# Fitting a helical minibinder to a STAS domain

The site on this STAS domain-containing protein poses a problem of mixed chemistry. Its helices present small and aliphatic side chains, a neighbouring loop carries a phenylalanine, and charged and polar groups lie around the edges. A binder has to cover the nonpolar surface without crowding it or stranding a polar group away from water.

The target sequence: MVQYLNQQLVVSGKIDFENAEQQYQAGLAIIKKQQSFPLVVDLTELEHGSTLALAVLVQWLRETPKNTGLHFKNVPEKMLKIIQACHLQDDLQMI

The starting binder, 86 residues long: SKIEELREIIRDLRELLAELREAARNNDHRRYRKLLGYAGIVLILALRAYEQALDELDDEEEEEFEEELREISSELEYFIRRYKRR

Predicted starting complex, target first:
Amino acid sequence: MVQYLNQQLVVSGKIDFENAEQQYQAGLAIIKKQQSFPLVVDLTELEHGSTLALAVLVQWLRETPKNTGLHFKNVPEKMLKIIQACHLQDDLQMI
Amino acid sequence: SKIEELREIIRDLRELLAELREAARNNDHRRYRKLLGYAGIVLILALRAYEQALDELDDEEEEEFEEELREISSELEYFIRRYKRR
């Protein structure tokens, strides 16, 4: 589930093949409404930091100014390992 | 390990390709387009992970991963061509 709470994009549950497009569009709608960046993306409640979930985050990031408008908070350990394996740690602002 | 993470990314990519094949069979054009986009991104992630794992691979493992990624790339190319013709 993707929500706008406390001026943050909050991601909860899992992103899978059945819901990825719905979750992407929900997050994109929130991003397109932003008047200023960066927007904090809170991943605390994201379940199973899969490669598909990472692909959704990357697509959201591409929709922001200069591909730098998102700061990712509480990245799950599994997703962090995938980010490191892909050498993306310098491309993703993690706080 | 780098090899374990690479295998997991490739597994996710194969699942994505299975979903793409199903969308193609069902003529679900919207789902097909979106899955194709995701598959392209995950293939790039797999290629990056392969590049990062090179220092841990022996010659046999390197050949096996190269062949697997080549097969996946060829299948994705087929789906790209099918999409453009439609």

Every structure and outcome here is a computed prediction, and none rests on a binding measurement. Each mutant is made from the best design so far, called the baseline, and compared with it. The starting binder cannot be placed on the target with confidence.

## 1. Binder positions 12 and 48

With tyrosine in place of Asp12 and isoleucine in place of Arg48, the mutant ranks worse. Both mutations trade charge for a more hydrophobic side chain, but neither design docks reliably, so contacts cannot explain the drop.

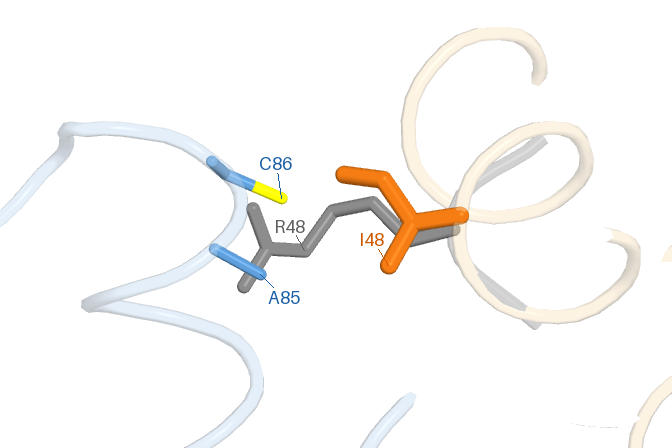
Isoleucine (new, orange) in place of Arg48 (old, gray) near target Ala85 and Cys86 (blue), with the old binder laid onto the new pose. Here and below, any dashes link polar atoms that lie close in one sampled model; a bond that most other predictions lack is treated as absent in the text.

## 2. Binder position 67

Glycine in place of Glu67 ranks about the same. Glycine generally destabilizes helices, yet here in the binder's third helix no cost shows. The pose remains uncertain, and the starting design stays the baseline.

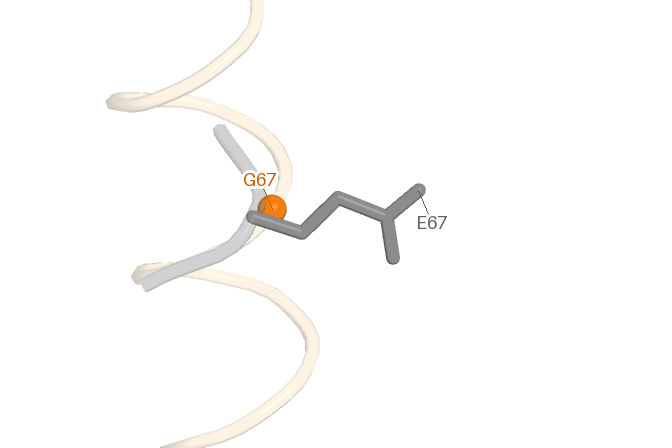
Glycine in place of Glu67, with no target residue near enough to draw.

## 3. Binder positions 9 and 16

Leucine in place of Ile9, together with glutamine in place of Leu16, ranks worse. The first mutation reshapes an aliphatic side chain on the first helix, and the second makes one polar. Without a trustworthy pose, the cause stays open.

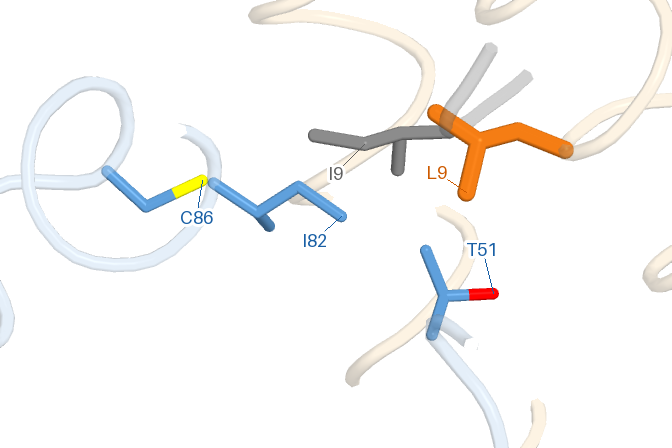
Leucine in place of Ile9, beside target Thr51, Ile82 and Cys86.

## 4. Binder position 45

Phenylalanine in place of Leu45 ranks better and becomes the baseline. The binder now settles into a definite pose, with the ring on its second helix resting against target Thr51, Leu54, Ala55, Val58, Cys86 and Leu88. That lining is largely nonpolar, and the broader, flat ring probably fills it more completely than leucine can.

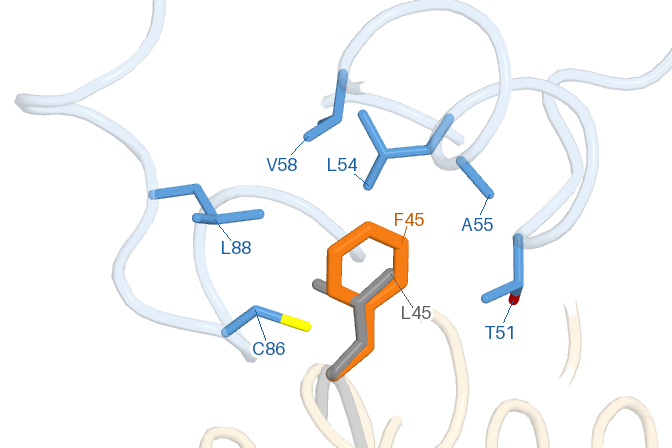
Phenylalanine in place of Leu45, among target Thr51, Leu54, Ala55, Val58, Cys86 and Leu88.

## 5. Binder positions 12 and 45

This mutant has glutamine in place of Asp12 and tryptophan in place of Phe45, and it ranks worse. In the baseline, binder Asp12 hydrogen-bonds to target Thr51 while Phe45 occupies its nonpolar pocket. The mutant has no dependable pose. The indole may be too bulky, though either mutation could be responsible.

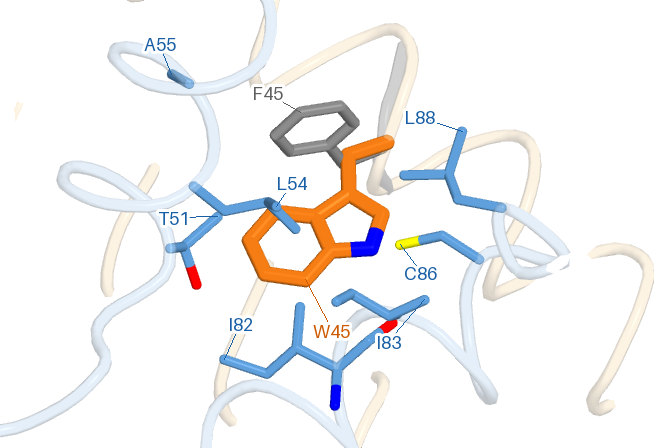
Tryptophan in place of Phe45, laid onto the baseline pose near target Leu54, Ala55, Ile82 and Cys86.

## 6. Binder positions 31 and 45

Pairing glutamine in place of Arg31 with tryptophan in place of Phe45 ranks worse, and the pose again becomes uncertain. Binder Arg31 only grazes target Phe17 and Glu18, so it seems to have little to lose. Suspicion falls on the tryptophan shared with the previous mutant.

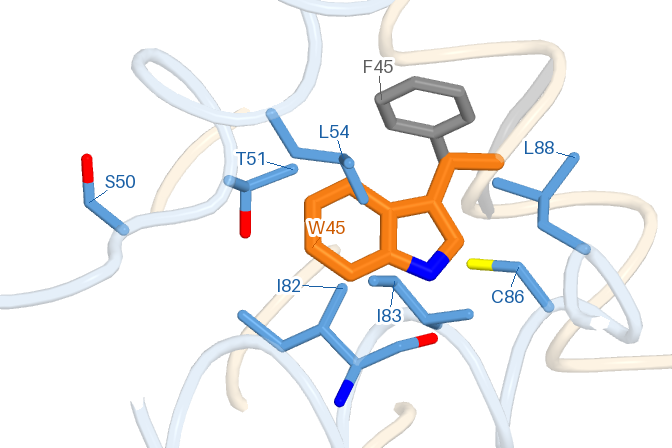
Tryptophan in place of Phe45, laid onto the baseline pose near target Thr51, Leu54, Ile83 and Leu88.

## 7. Binder positions 31 and 52

Lysine in place of Arg31 and asparagine in place of Gln52 give a mutant that ranks better, and both carry forward. Binder Lys31 forms a salt bridge with target Glu18, which the arginine only brushed. Binder Gln52 simply leaned on target His87, whereas the shorter Asn52 also hydrogen-bonds to it and to the backbone of target Ala85.

Elsewhere, binder Leu35 picks up target Phe17, and binder Tyr38 loses its packing on target Gln59. Better-placed polar groups at the rim plausibly help, but the mutations share the credit.

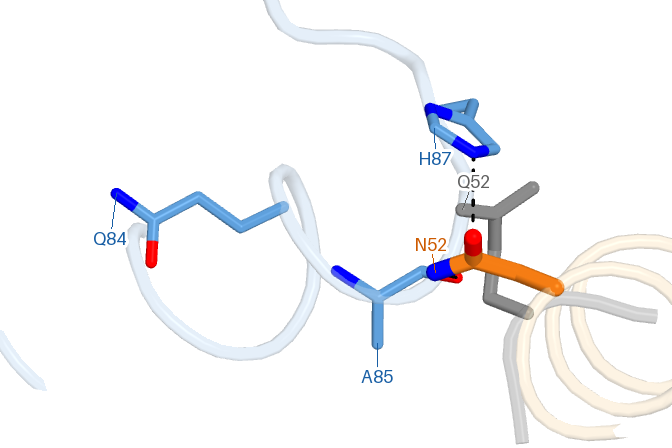
Asparagine in place of Gln52, beside target Gln84, Ala85 and His87.

## 8. Binder positions 8 and 48

With lysine in place of Glu8 and methionine in place of Arg48, the mutant ranks worse. Reversing the charge at position 8 breaks a salt bridge to target Lys78. Methionine still touches target Cys86, but gives up the arginine's salt bridge to target Asp91 and its hydrogen bonds to the backbone of Cys86 and His87. Either loss could account for the result.

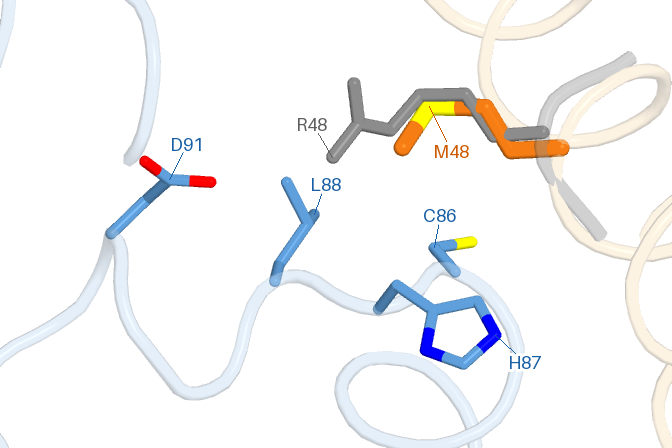
Methionine in place of Arg48, near target Cys86, His87, Leu88 and Asp91.

## 9. Binder positions 16 and 30

Phenylalanine in place of Leu16, with glycine in place of Arg30, ranks better and sets a new baseline. The leucine reached only target Phe17, while the ring extends to target Leu52 as well. Binder Tyr38 meanwhile loses a hydrogen bond to the backbone of target Ala20. Position 30 has no lasting target contact in either form, so the wider nonpolar packing is the likelier cause, though it is not tested alone.

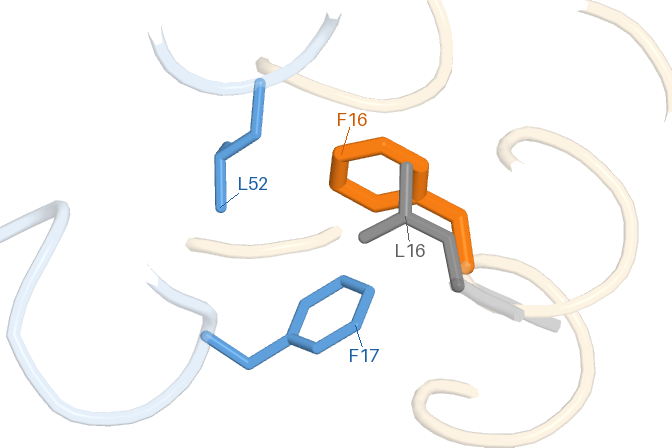
Phenylalanine in place of Leu16, with target Phe17 and Leu52.

## 10. Binder positions 31 and 48

The mutant carrying glutamine in place of Lys31 and phenylalanine in place of Arg48 ranks worse. Gln31 exchanges the salt bridge with target Glu18 for a hydrogen bond to the backbone of target Phe17. Phe48 retains only the packing on target Cys86, since its ring can neither donate hydrogen bonds to the backbone nor pair with target Asp91. Losing charge at both positions is a plausible cost.

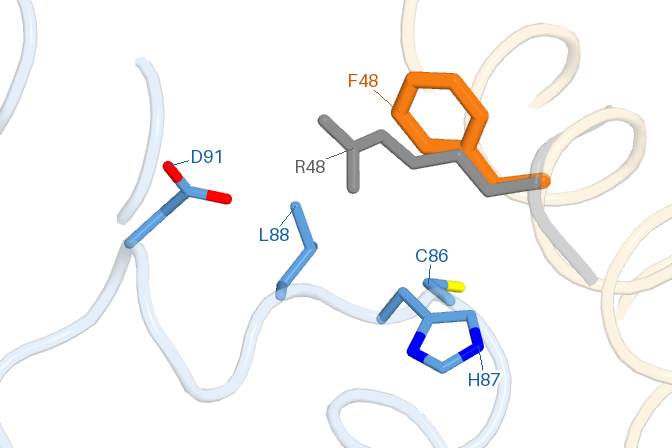
Phenylalanine in place of Arg48, near target Cys86, His87, Leu88 and Asp91.

## 11. Binder position 16

Alanine in place of Phe16 ranks far worse. The methyl group still touches target Phe17 but falls short of target Leu52. This mutation stands alone, so the ring clearly matters in this baseline, probably because removing it leaves that nonpolar patch poorly covered.

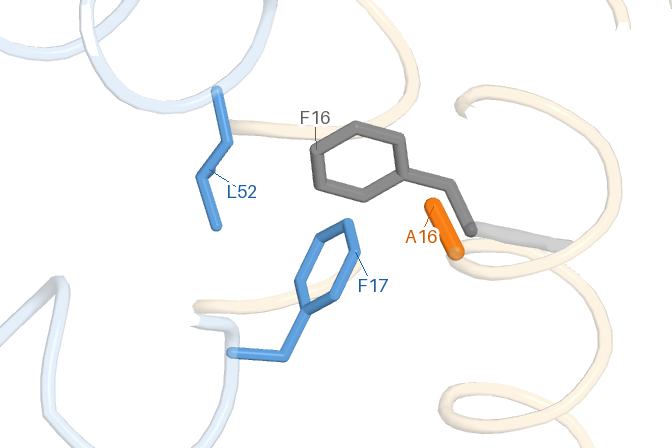
Alanine in place of Phe16, with target Phe17 and Leu52.

## 12. Binder positions 19 and 37

Histidine in place of Glu19 and isoleucine in place of Gly37 together rank better, and both join the baseline. His19 lies against target Phe17, as the glutamate did, and Ile37 makes only a glancing contact with target Gln59. Contacts therefore explain little. An imidazole may suit an aromatic neighbour better than a carboxylate does, and replacing glycine may steady the second helix.

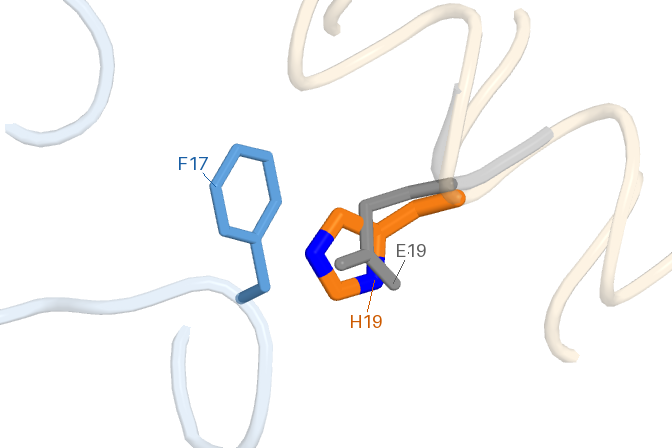
Histidine in place of Glu19, beside target Phe17.

## 13. Binder positions 16 and 48

With leucine in place of Phe16 and valine in place of Arg48, the ranking is essentially unchanged, and the baseline stays. Leu16 keeps target Phe17 but loses target Leu52. Val48 lies against target Cys86 and His87 without the arginine's backbone hydrogen bonds; the salt bridge to target Asp91 is already absent from this baseline. Binder Tyr38 gains packing on target Ala55 and a hydrogen bond to target Gln59, which may offset the losses.

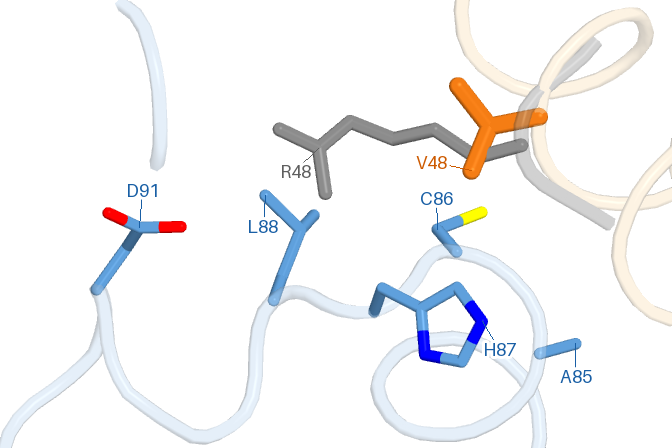
Valine in place of Arg48, near target Ala85, Cys86, His87, Leu88 and Asp91.

## 14. Binder positions 12 and 16

Isoleucine in place of Asp12, combined with alanine in place of Phe16, ranks better and takes over as the baseline. Ile12 gives up the aspartate's hydrogen bond to target Thr51 and packs against both Thr51 and target Phe17. Ala16 touches only Phe17, while binder Tyr38 adds packing on target Glu21 and Ala55 and a hydrogen bond to target Gln59.

The same alanine was very costly in mutant 11. Positions 12 and 16 are a helical turn apart, so isoleucine may now supply the nonpolar bulk that the ring provided. The baseline has also changed at positions 19 and 37 since then, which leaves this an inference.

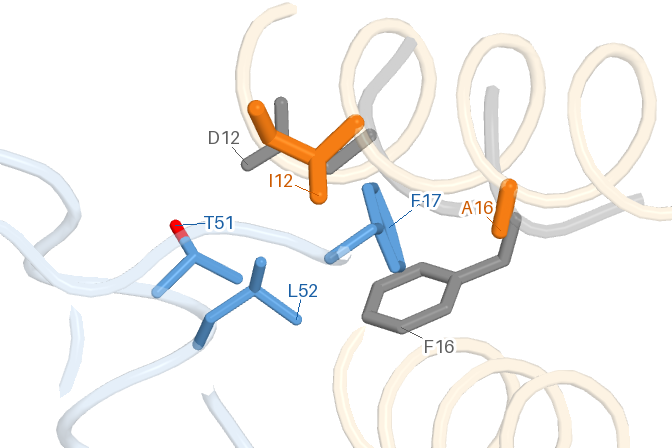
Isoleucine in place of Asp12 and alanine in place of Phe16, with target Phe17, Thr51 and Leu52.

## 15. Binder positions 19 and 45

Phenylalanine in place of His19 plus tryptophan in place of Phe45 ranks far worse. The baseline holds His19 on target Phe17 and Phe45 in its pocket, but the mutant cannot be positioned reliably. Tryptophan at 45 has now unsettled the pose alongside three different partner mutations, which strongly suggests that it does not fit.

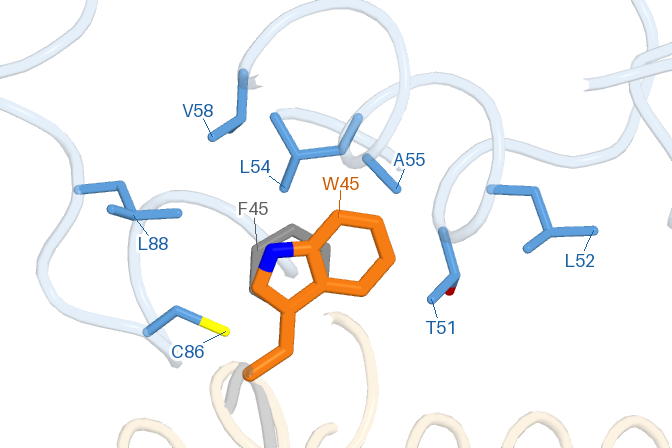
Tryptophan in place of Phe45, laid onto the baseline pose near target Leu54, Ala55, Val58, Cys86 and Leu88.

## 16. Binder positions 5 and 16

With aspartate in place of Glu5 and proline in place of Ala16, the mutant ranks far worse. The shorter Asp5 scarcely reaches target Lys81 and Ala85, where the glutamate packed. Pro16 still touches target Phe17, and binder Asn52 gains packing on target Ala85. However, binder Ile12 and His19 both leave Phe17, and binder Lys31 loses its salt bridge to target Glu18. Proline lacks the backbone NH that a helix needs, so a distorted first helix is a likely explanation.

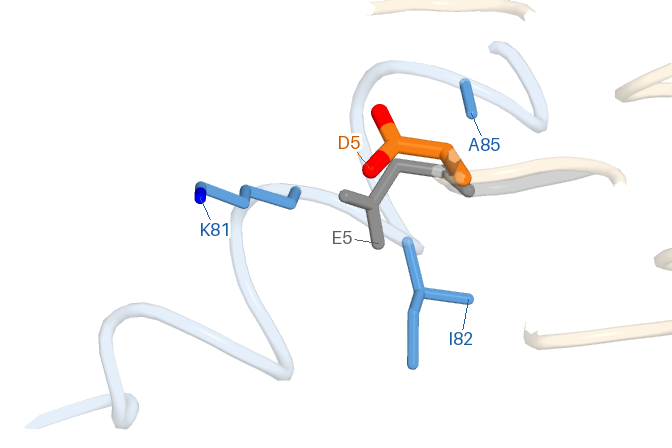
Aspartate in place of Glu5, near target Lys81, Ile82 and Ala85.

## 17. Binder positions 3 and 5

Valine in place of Ile3 and threonine in place of Glu5 yield a mutant that ranks better, and both are kept. Position 3 stays clear of the target. Thr5 trades contact with target Lys81 and Ala85 for target Ile82, which may suit its methyl group, and binder Asn52 gains packing on Ala85. Against that, binder Glu8 loses its salt bridge to target Lys78, binder Tyr38 leaves target Val56, and binder Phe45 leaves target Leu88. The contacts alone do not explain the net gain.

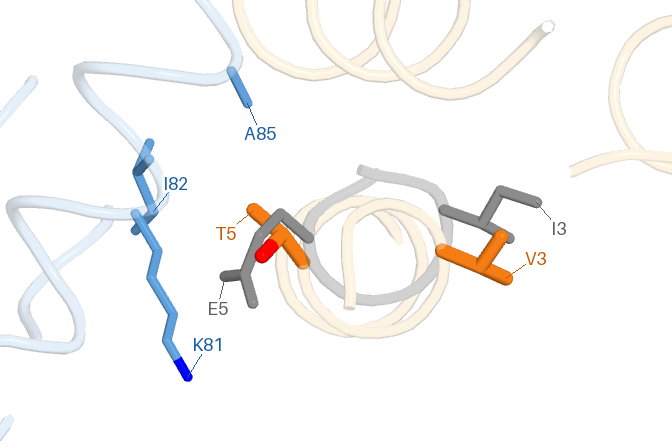
Threonine in place of Glu5 and valine in place of Ile3, with target Lys81, Ile82 and Ala85.

## The resulting design

Mutant 17 is the best overall, ranking far better than the start, and its predicted interface is confident. It carries Val3, Thr5, Ile12, Ala16, His19, Gly30, Lys31, Ile37, Phe45 and Asn52.

Its sequence: SKVETLREIIRILREALAHLREAARNNDHGKYRKLLIYAGIVLIFALRAYENALDELDDEEEEEFEEELREISSELEYFIRRYKRR

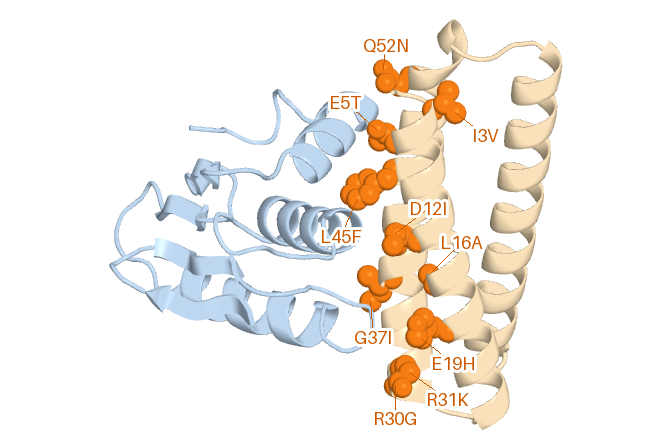
The final complex, with the target pale blue, the binder pale orange and side chains that differ from the start as orange spheres.

## What this target wants from a binder

The predictions favor phenylalanine at binder position 45, against target Leu54, Ala55, Val58 and Cys86. It is the only mutation that improves the ranking when tested alone. On the same helix, binder Ile41 and Val42 extend the nonpolar face. Binder Tyr38, never mutated, packs on target Leu52 and Ala55 and hydrogen-bonds to target Glu21, Gln59 and the Ala20 backbone.

They also favor nonpolar cover for target Phe17, Thr51 and Leu52, apparently from either phenylalanine at binder position 16 or isoleucine at 12 beside a small alanine. Binder Glu15, His19 and Leu35 complete the surroundings of Phe17.

At the rim, the favored design has short polar side chains, with binder Thr5 on target Ile82 and binder Asn52 on target Ala85. Binder Arg48 hydrogen-bonds to the backbone of target Cys86, and no mutant replacing it ranks better, although one with valine ties. Salt bridges look less essential, since none persists in the final interface.

The predictions argue against tryptophan at binder position 45, proline within the first helix, and shrinking position 16 to alanine without nonpolar bulk nearby.